# A minibinder on the helical face of an acyl carrier protein

The binder covered a mostly helical surface of the acyl carrier protein from Ralstonia, together with an adjoining loop. Valines, glycines and a tryptophan lay on this surface among several acidic side chains.

Target sequence: MTATITVQGARPHPTTSSLDEAAIRHWLTAHVASLLEQPEDSIDPALSFSYFGLDSVAAVGLSGDLESLLGRKLPATLTWDFPTIELLARHLAQD

The starting design, a helical minibinder of 71 residues: SRYRELIEGALGMVFYVLDANLSPAEIYALSREFSRTSEAARAAARTGRERRIHRVLTRQFLDHAEEKLSQ

Every structure and effect on binding described here was a computed prediction, presumably a reasonable guess, and none was measured. Each trial made one mutation in the working design, meaning the best design up to that point. Target residues are always labelled as such, and all others belong to the binder.

## The rim of the interface

Trial 1 made L18R in helix 1, where the leucine had only grazed target T77. The variant was one to drop, as it was predicted to bind far worse. It could not be placed on the target with confidence, so there were no reliable contacts to explain why arginine fared badly in this design.

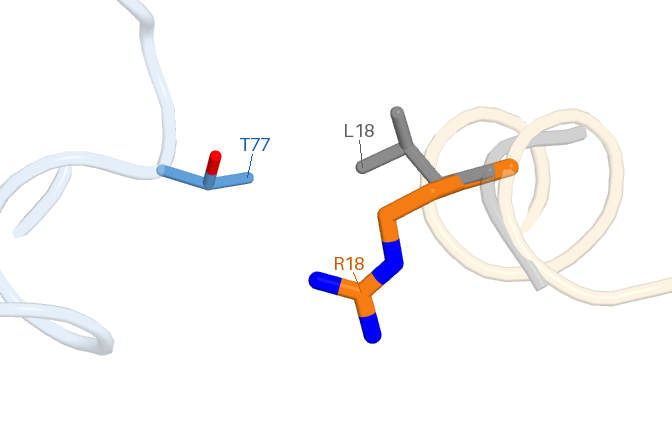
L18R near target T77, with the variant laid onto the earlier design's pose, the old side chain in gray, the new one in orange and the target residue in blue. Dashes in these pictures mark polar contacts in a single prediction; the description keeps to bonds found in a majority of the models.

Trial 2 made R52Q in helix 3. The arginine had rested against target G64 and formed a salt bridge with target D65. With this mutation, binding was predicted to be better, and R52Q entered the working design.

The glutamine only brushed target D65, but its neighbours rearranged. Q60 gained a hydrogen bond to target S63, D63 paired with target K73, and V56 moved from target A76 to target G64. Meanwhile, L57 lost its contact with target A76, and R59 its hydrogen bond to the backbone of target L74. A shorter side chain may have let the helix settle more comfortably, while R49 still supplied a positive partner for target D65.

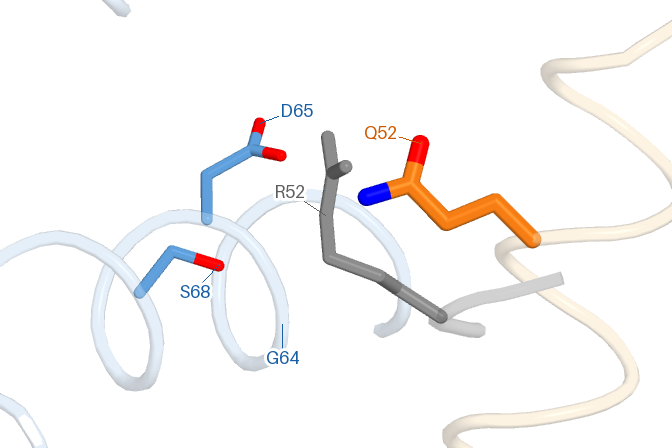
R52Q beside target G64, D65 and S68.

## Helix 1 at target V57

Trial 3 made I7A, replacing an isoleucine that had leaned on target V57. The variant's predicted affinity decreased sharply, and I7 was retained. No dependable bound arrangement emerged. Alanine has only a methyl group to offer, so it probably could not cover the valine as isoleucine had, and it may also have given the binder's own fold less support.

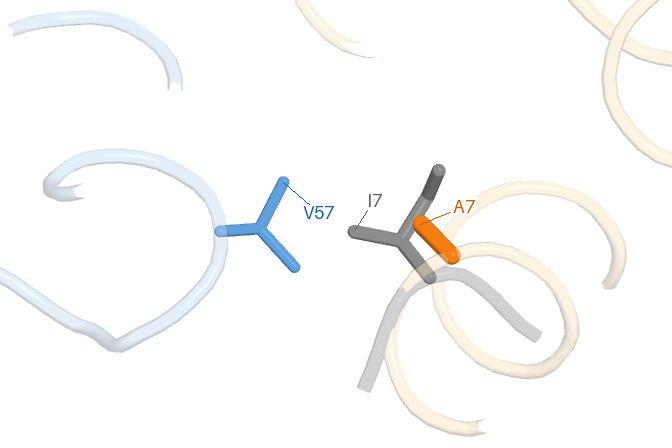
I7A beside target V57.

## Helix 3 against the target's loop

Trial 4 made Q60I. The glutamine had hydrogen-bonded to target S63 and the backbone of target L74, while lying against target A76. The working design was predicted to remain the better binder by a wide margin, and the mutation was set aside. The variant's position on the target was uncertain. One plausible reason was that an isoleucine side chain cannot form hydrogen bonds, and covering a loop's polar backbone without giving it a partner is costly.

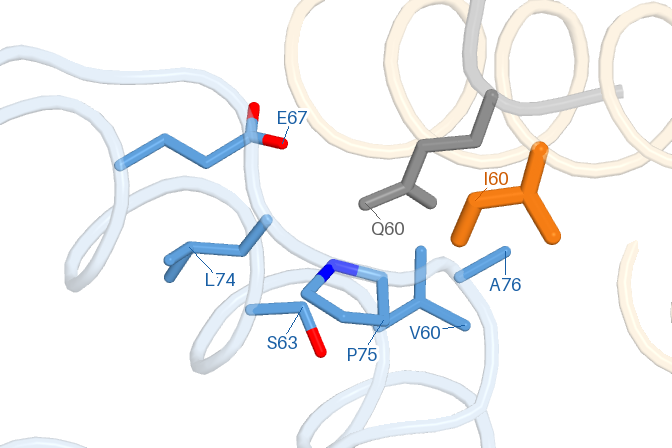
Q60I among target V60, S63, E67, L74, P75 and A76.

Trial 5 made R59K at the neighbouring position, where arginine had formed a salt bridge with target E67 and lain alongside target K73. The modelled interaction lost much of its strength against the working design, so R59 stayed.

The lysine made no salt bridge and scarcely reached target K73. Q60 also shifted, giving up target S63 for contacts with target E67, P75 and the backbone of target A76. Positive charge alone was apparently insufficient. Arginine's longer reach and broad guanidinium group probably let it engage both of its partners at once.

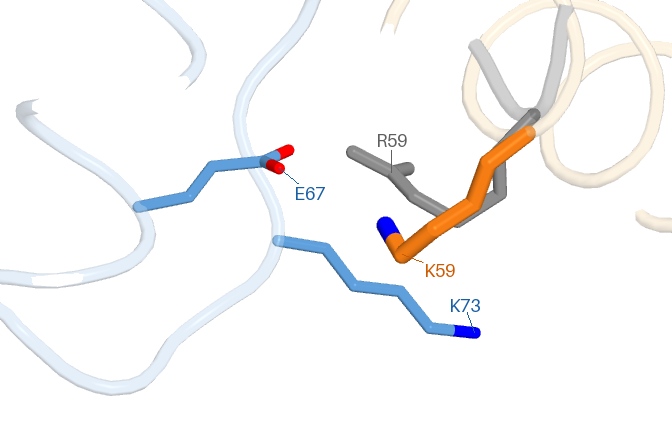
R59K beside target E67 and K73.

Trial 6 made Q60T, again replacing the glutamine that had bonded to target S63 and L74 and touched target A76. Once it was introduced, the predicted interaction strengthened greatly, and Q60T joined R52Q in the working design.

The threonine nestled against target P75 and A76 and hydrogen-bonded to the latter's backbone. Q52 now met target G64 and bonded to its backbone, while V56 moved back to target A76. The contact of L57 with target V60 and the salt bridge from D63 to target K73 were lost. Threonine branches near the backbone just as isoleucine does, but it is smaller and carries a hydroxyl. The contrast suggested that the loop suited a compact residue able to pack and hydrogen-bond together.

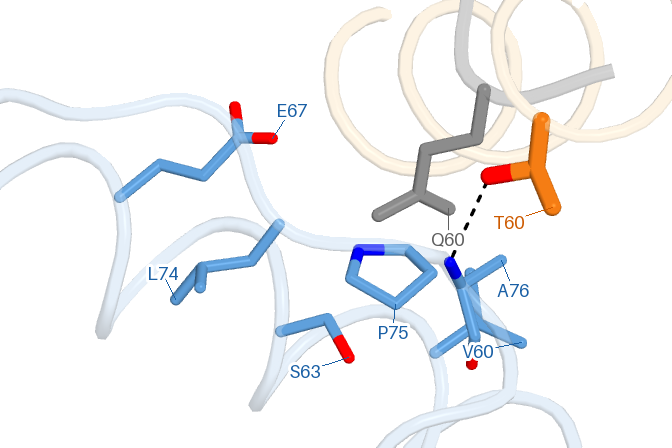
Q60T among target V60, S63, E67, L74, P75 and A76.

## Helix 1 around target W80

Trial 7 made L11Y. The leucine had sat against target V60 and W80. This variant was discarded, with far worse binding expected. The tyrosine touched target S56 and V60 but no longer engaged the tryptophan, and new contacts from V56 and L57 to target V60 did not compensate. Its long, rigid ring probably fitted poorly where leucine had bridged two nonpolar side chains.

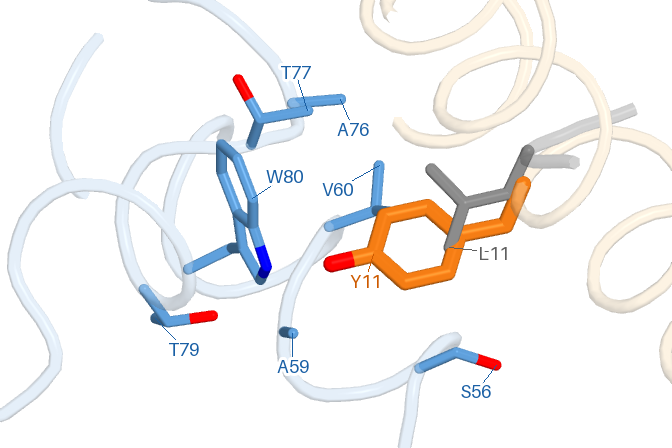
L11Y among target S56, A59, V60, A76, T77, T79 and W80.

Trial 8 made L18R in the current working design, where the leucine still had only a glancing contact with target T77. Binding was now predicted to be better, and L18R was carried forward.

The arginine formed a salt bridge with target D81, and L57 regained its contact with target V60. Pairing with an acid at the rim was a likely source of the gain. The same mutation had fared very badly in trial 1, before R52Q and Q60T were present. These may have seated the binder so that the arginine became useful, although the trials did not show whether one or both were needed. A mutation's value could therefore depend on the rest of the sequence.

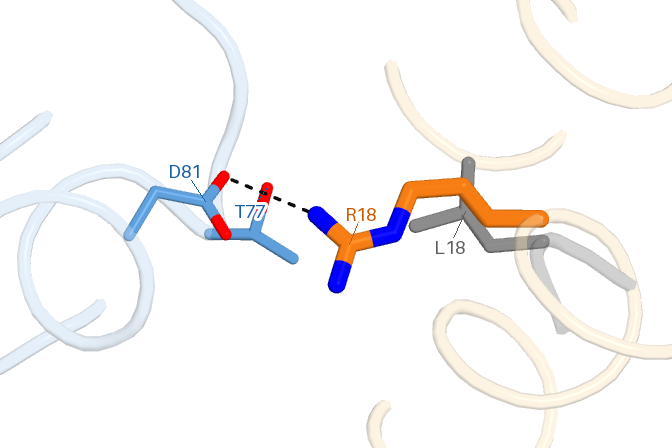
L18R beside target T77 and D81.

Trial 9 made F15K, replacing a phenylalanine that had lain across target T77 and W80. Computed affinity fell steeply, and F15 was kept. The lysine still reached the tryptophan but lost target T77. A flexible chain with a charged tip was probably a poor substitute for the broad, nonpolar face of a ring.

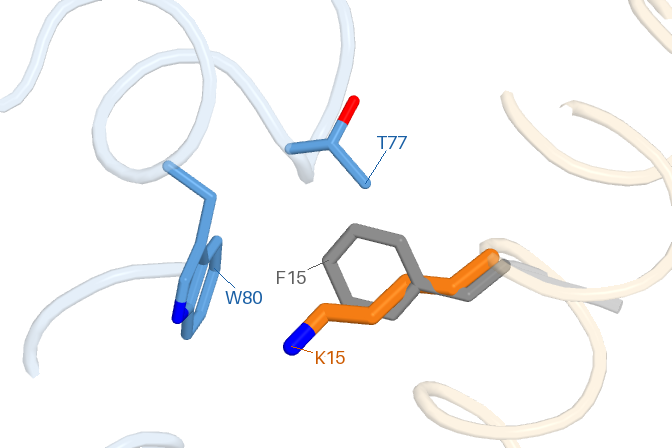
F15K beside target T77 and W80.

Trial 10 made F15Y, adding a hydroxyl to the same ring over target T77 and W80. The working design was expected to be much the better binder, and it stayed as it was. Tyrosine preserved both contacts, although L57 came away from target V60. The contacts did not readily explain so large a loss. The hydroxyl may have been awkward to bury or may have nudged the binder out of position.

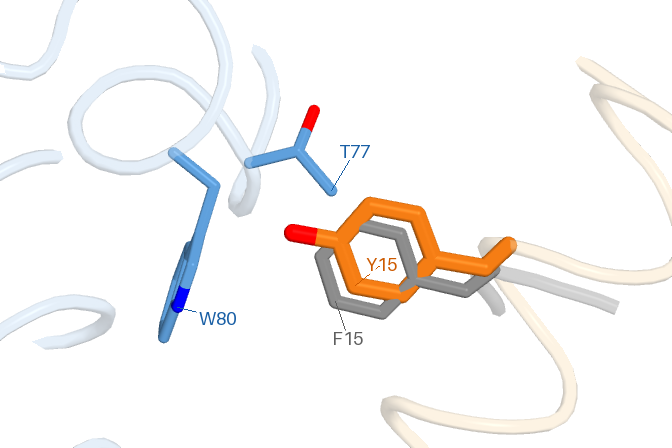
F15Y beside target T77 and W80.

## Along the nonpolar patch

Trial 11 made L57S in helix 3, where the leucine had touched target V60. The modelled interaction kept roughly the strength of the working design, which was left unchanged. The serine only skimmed target V60 and A76, but V56 picked up a contact with target V60 and may have covered for it. This tolerance also suggested that the lost L57 contact was not, by itself, the trouble with F15Y.

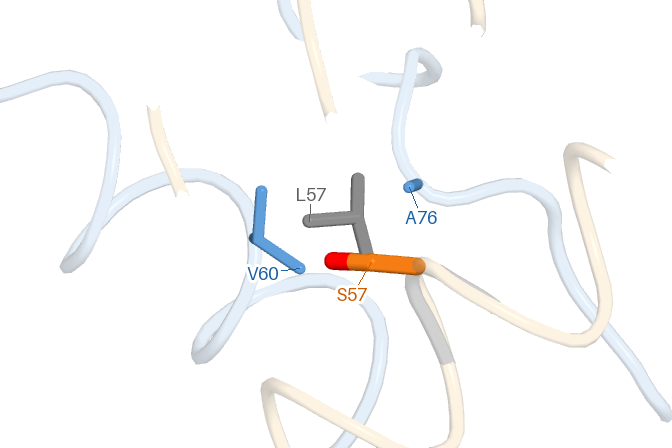
L57S beside target V60 and A76.

Trial 12 made Y3F near the start of helix 1, where the tyrosine had made marginal contact with target V57. The predicted interaction persisted essentially unaltered, and Y3 remained. The phenylalanine had no consistent contact with the target, so the hydroxyl had probably contributed little.

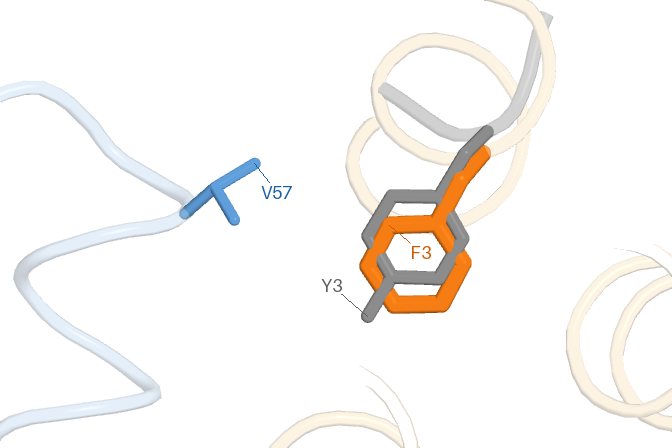
Y3F near target V57.

Trial 13 made F15T, exchanging the ring on target T77 and W80 for a short polar side chain. The variant was predicted to bind far worse and was dropped. Threonine lost the tryptophan and hardly reached target T77. Together with lysine and tyrosine, it suggested that this position needed both the size of phenylalanine and its wholly nonpolar character.

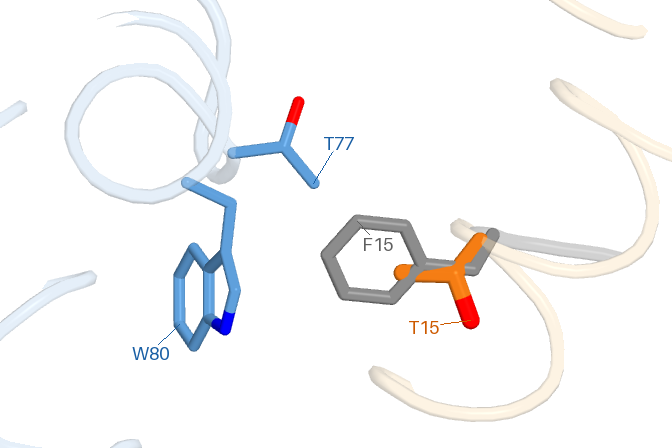
F15T beside target T77 and W80.

## Helix 3 over the target's glycines

Trial 14 made Q52N, shortening the glutamine that had rested on target G64 and hydrogen-bonded to its backbone. Predicted binding was comparable, and Q52 was retained. The asparagine made only faint contact with the glycine, while R55 gained a salt bridge with target E67. Either that pairing offset the loss, or the glutamine's hydrogen bond had been worth little.

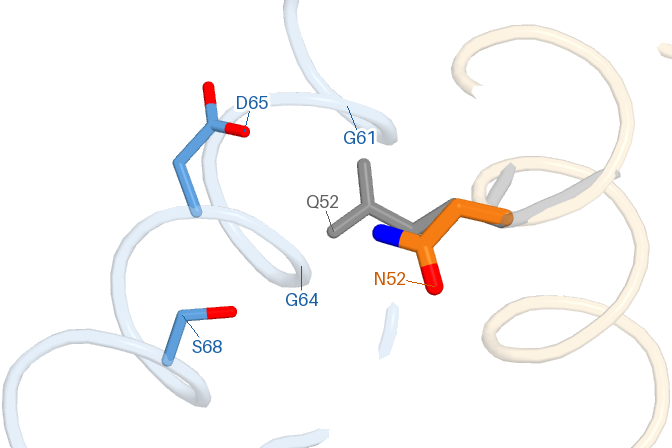
Q52N among target G61, G64, D65 and S68.

Trial 15 made I53Y. The isoleucine had fitted against target V57, V60 and G61. The variant's predicted affinity decreased greatly, so I53 stayed.

The tyrosine held on to target V57 and G61 but lost target V60. R49 came off target G61, while L57 gained a contact with target A76. Because glycine has no side chain, it leaves a shallow hollow on a helix. Isoleucine seemed to fill this one, whereas tyrosine was probably too bulky to let the helices sit closely.

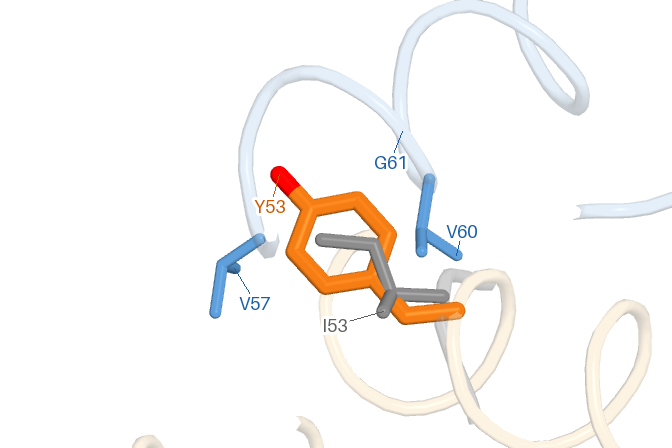
I53Y beside target V57, V60 and G61.

## Helix 2

Trial 16 made S35E, at a serine with no lasting contact with the target. The variant was predicted to roughly match the working design as a binder and was not adopted. The glutamate found no steady partner either, and its charge was presumably too far from the target's acids to matter.

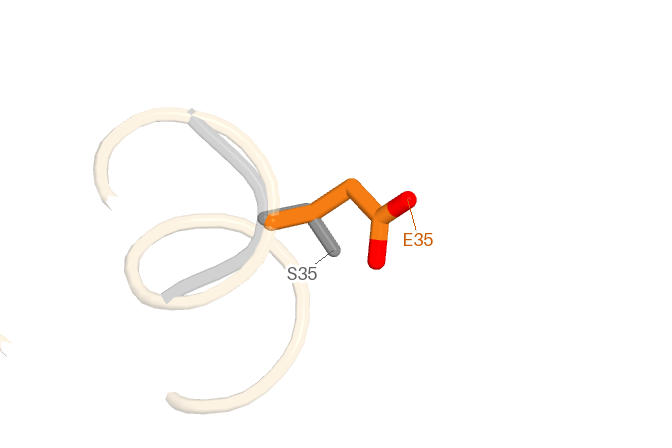
S35E, with no target residue close enough to be drawn.

## The interface as a whole

The best design overall carried L18R, R52Q and Q60T, and it was predicted to bind far better than the start, with a confidently modelled interface.

Final sequence: SRYRELIEGALGMVFYVRDANLSPAEIYALSREFSRTSEAARAAARTGRERQIHRVLTRTFLDHAEEKLSQ

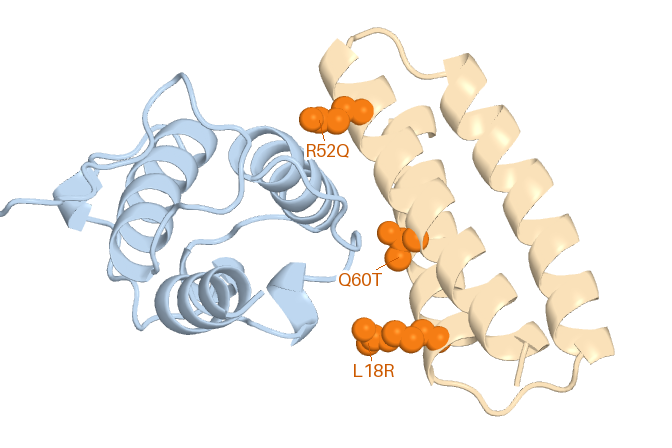
The whole final complex, with the target in pale blue, the binder in pale orange and the side chains changed by L18R, R52Q and Q60T as orange spheres.

The predictions favored a closely fitted nonpolar centre, with I7 on target V57, L11 across target V60 and W80, F15 over target T77 and W80, and I53 in the hollow at target G61. Beside it they favored a small hydrogen-bonding residue, T60, against the loop backbone, and a neutral amide at position 52. Around the rim, arginines met the target's acids: R4 with target D55, R18 with target D81, R49 with target D65 and R59 with target E67. R4 and R49 were never varied, and R18 helped only in the design that already held Q52 and T60.

Positions 3, 35 and 57 each tolerated the one substitution tried. The changes to avoid, as far as the predictions went, were shrinking I7, putting a bulky ring at 11 or 53, adding polarity or charge at 15, swapping R59 for lysine, and placing a purely nonpolar side chain such as isoleucine at 60.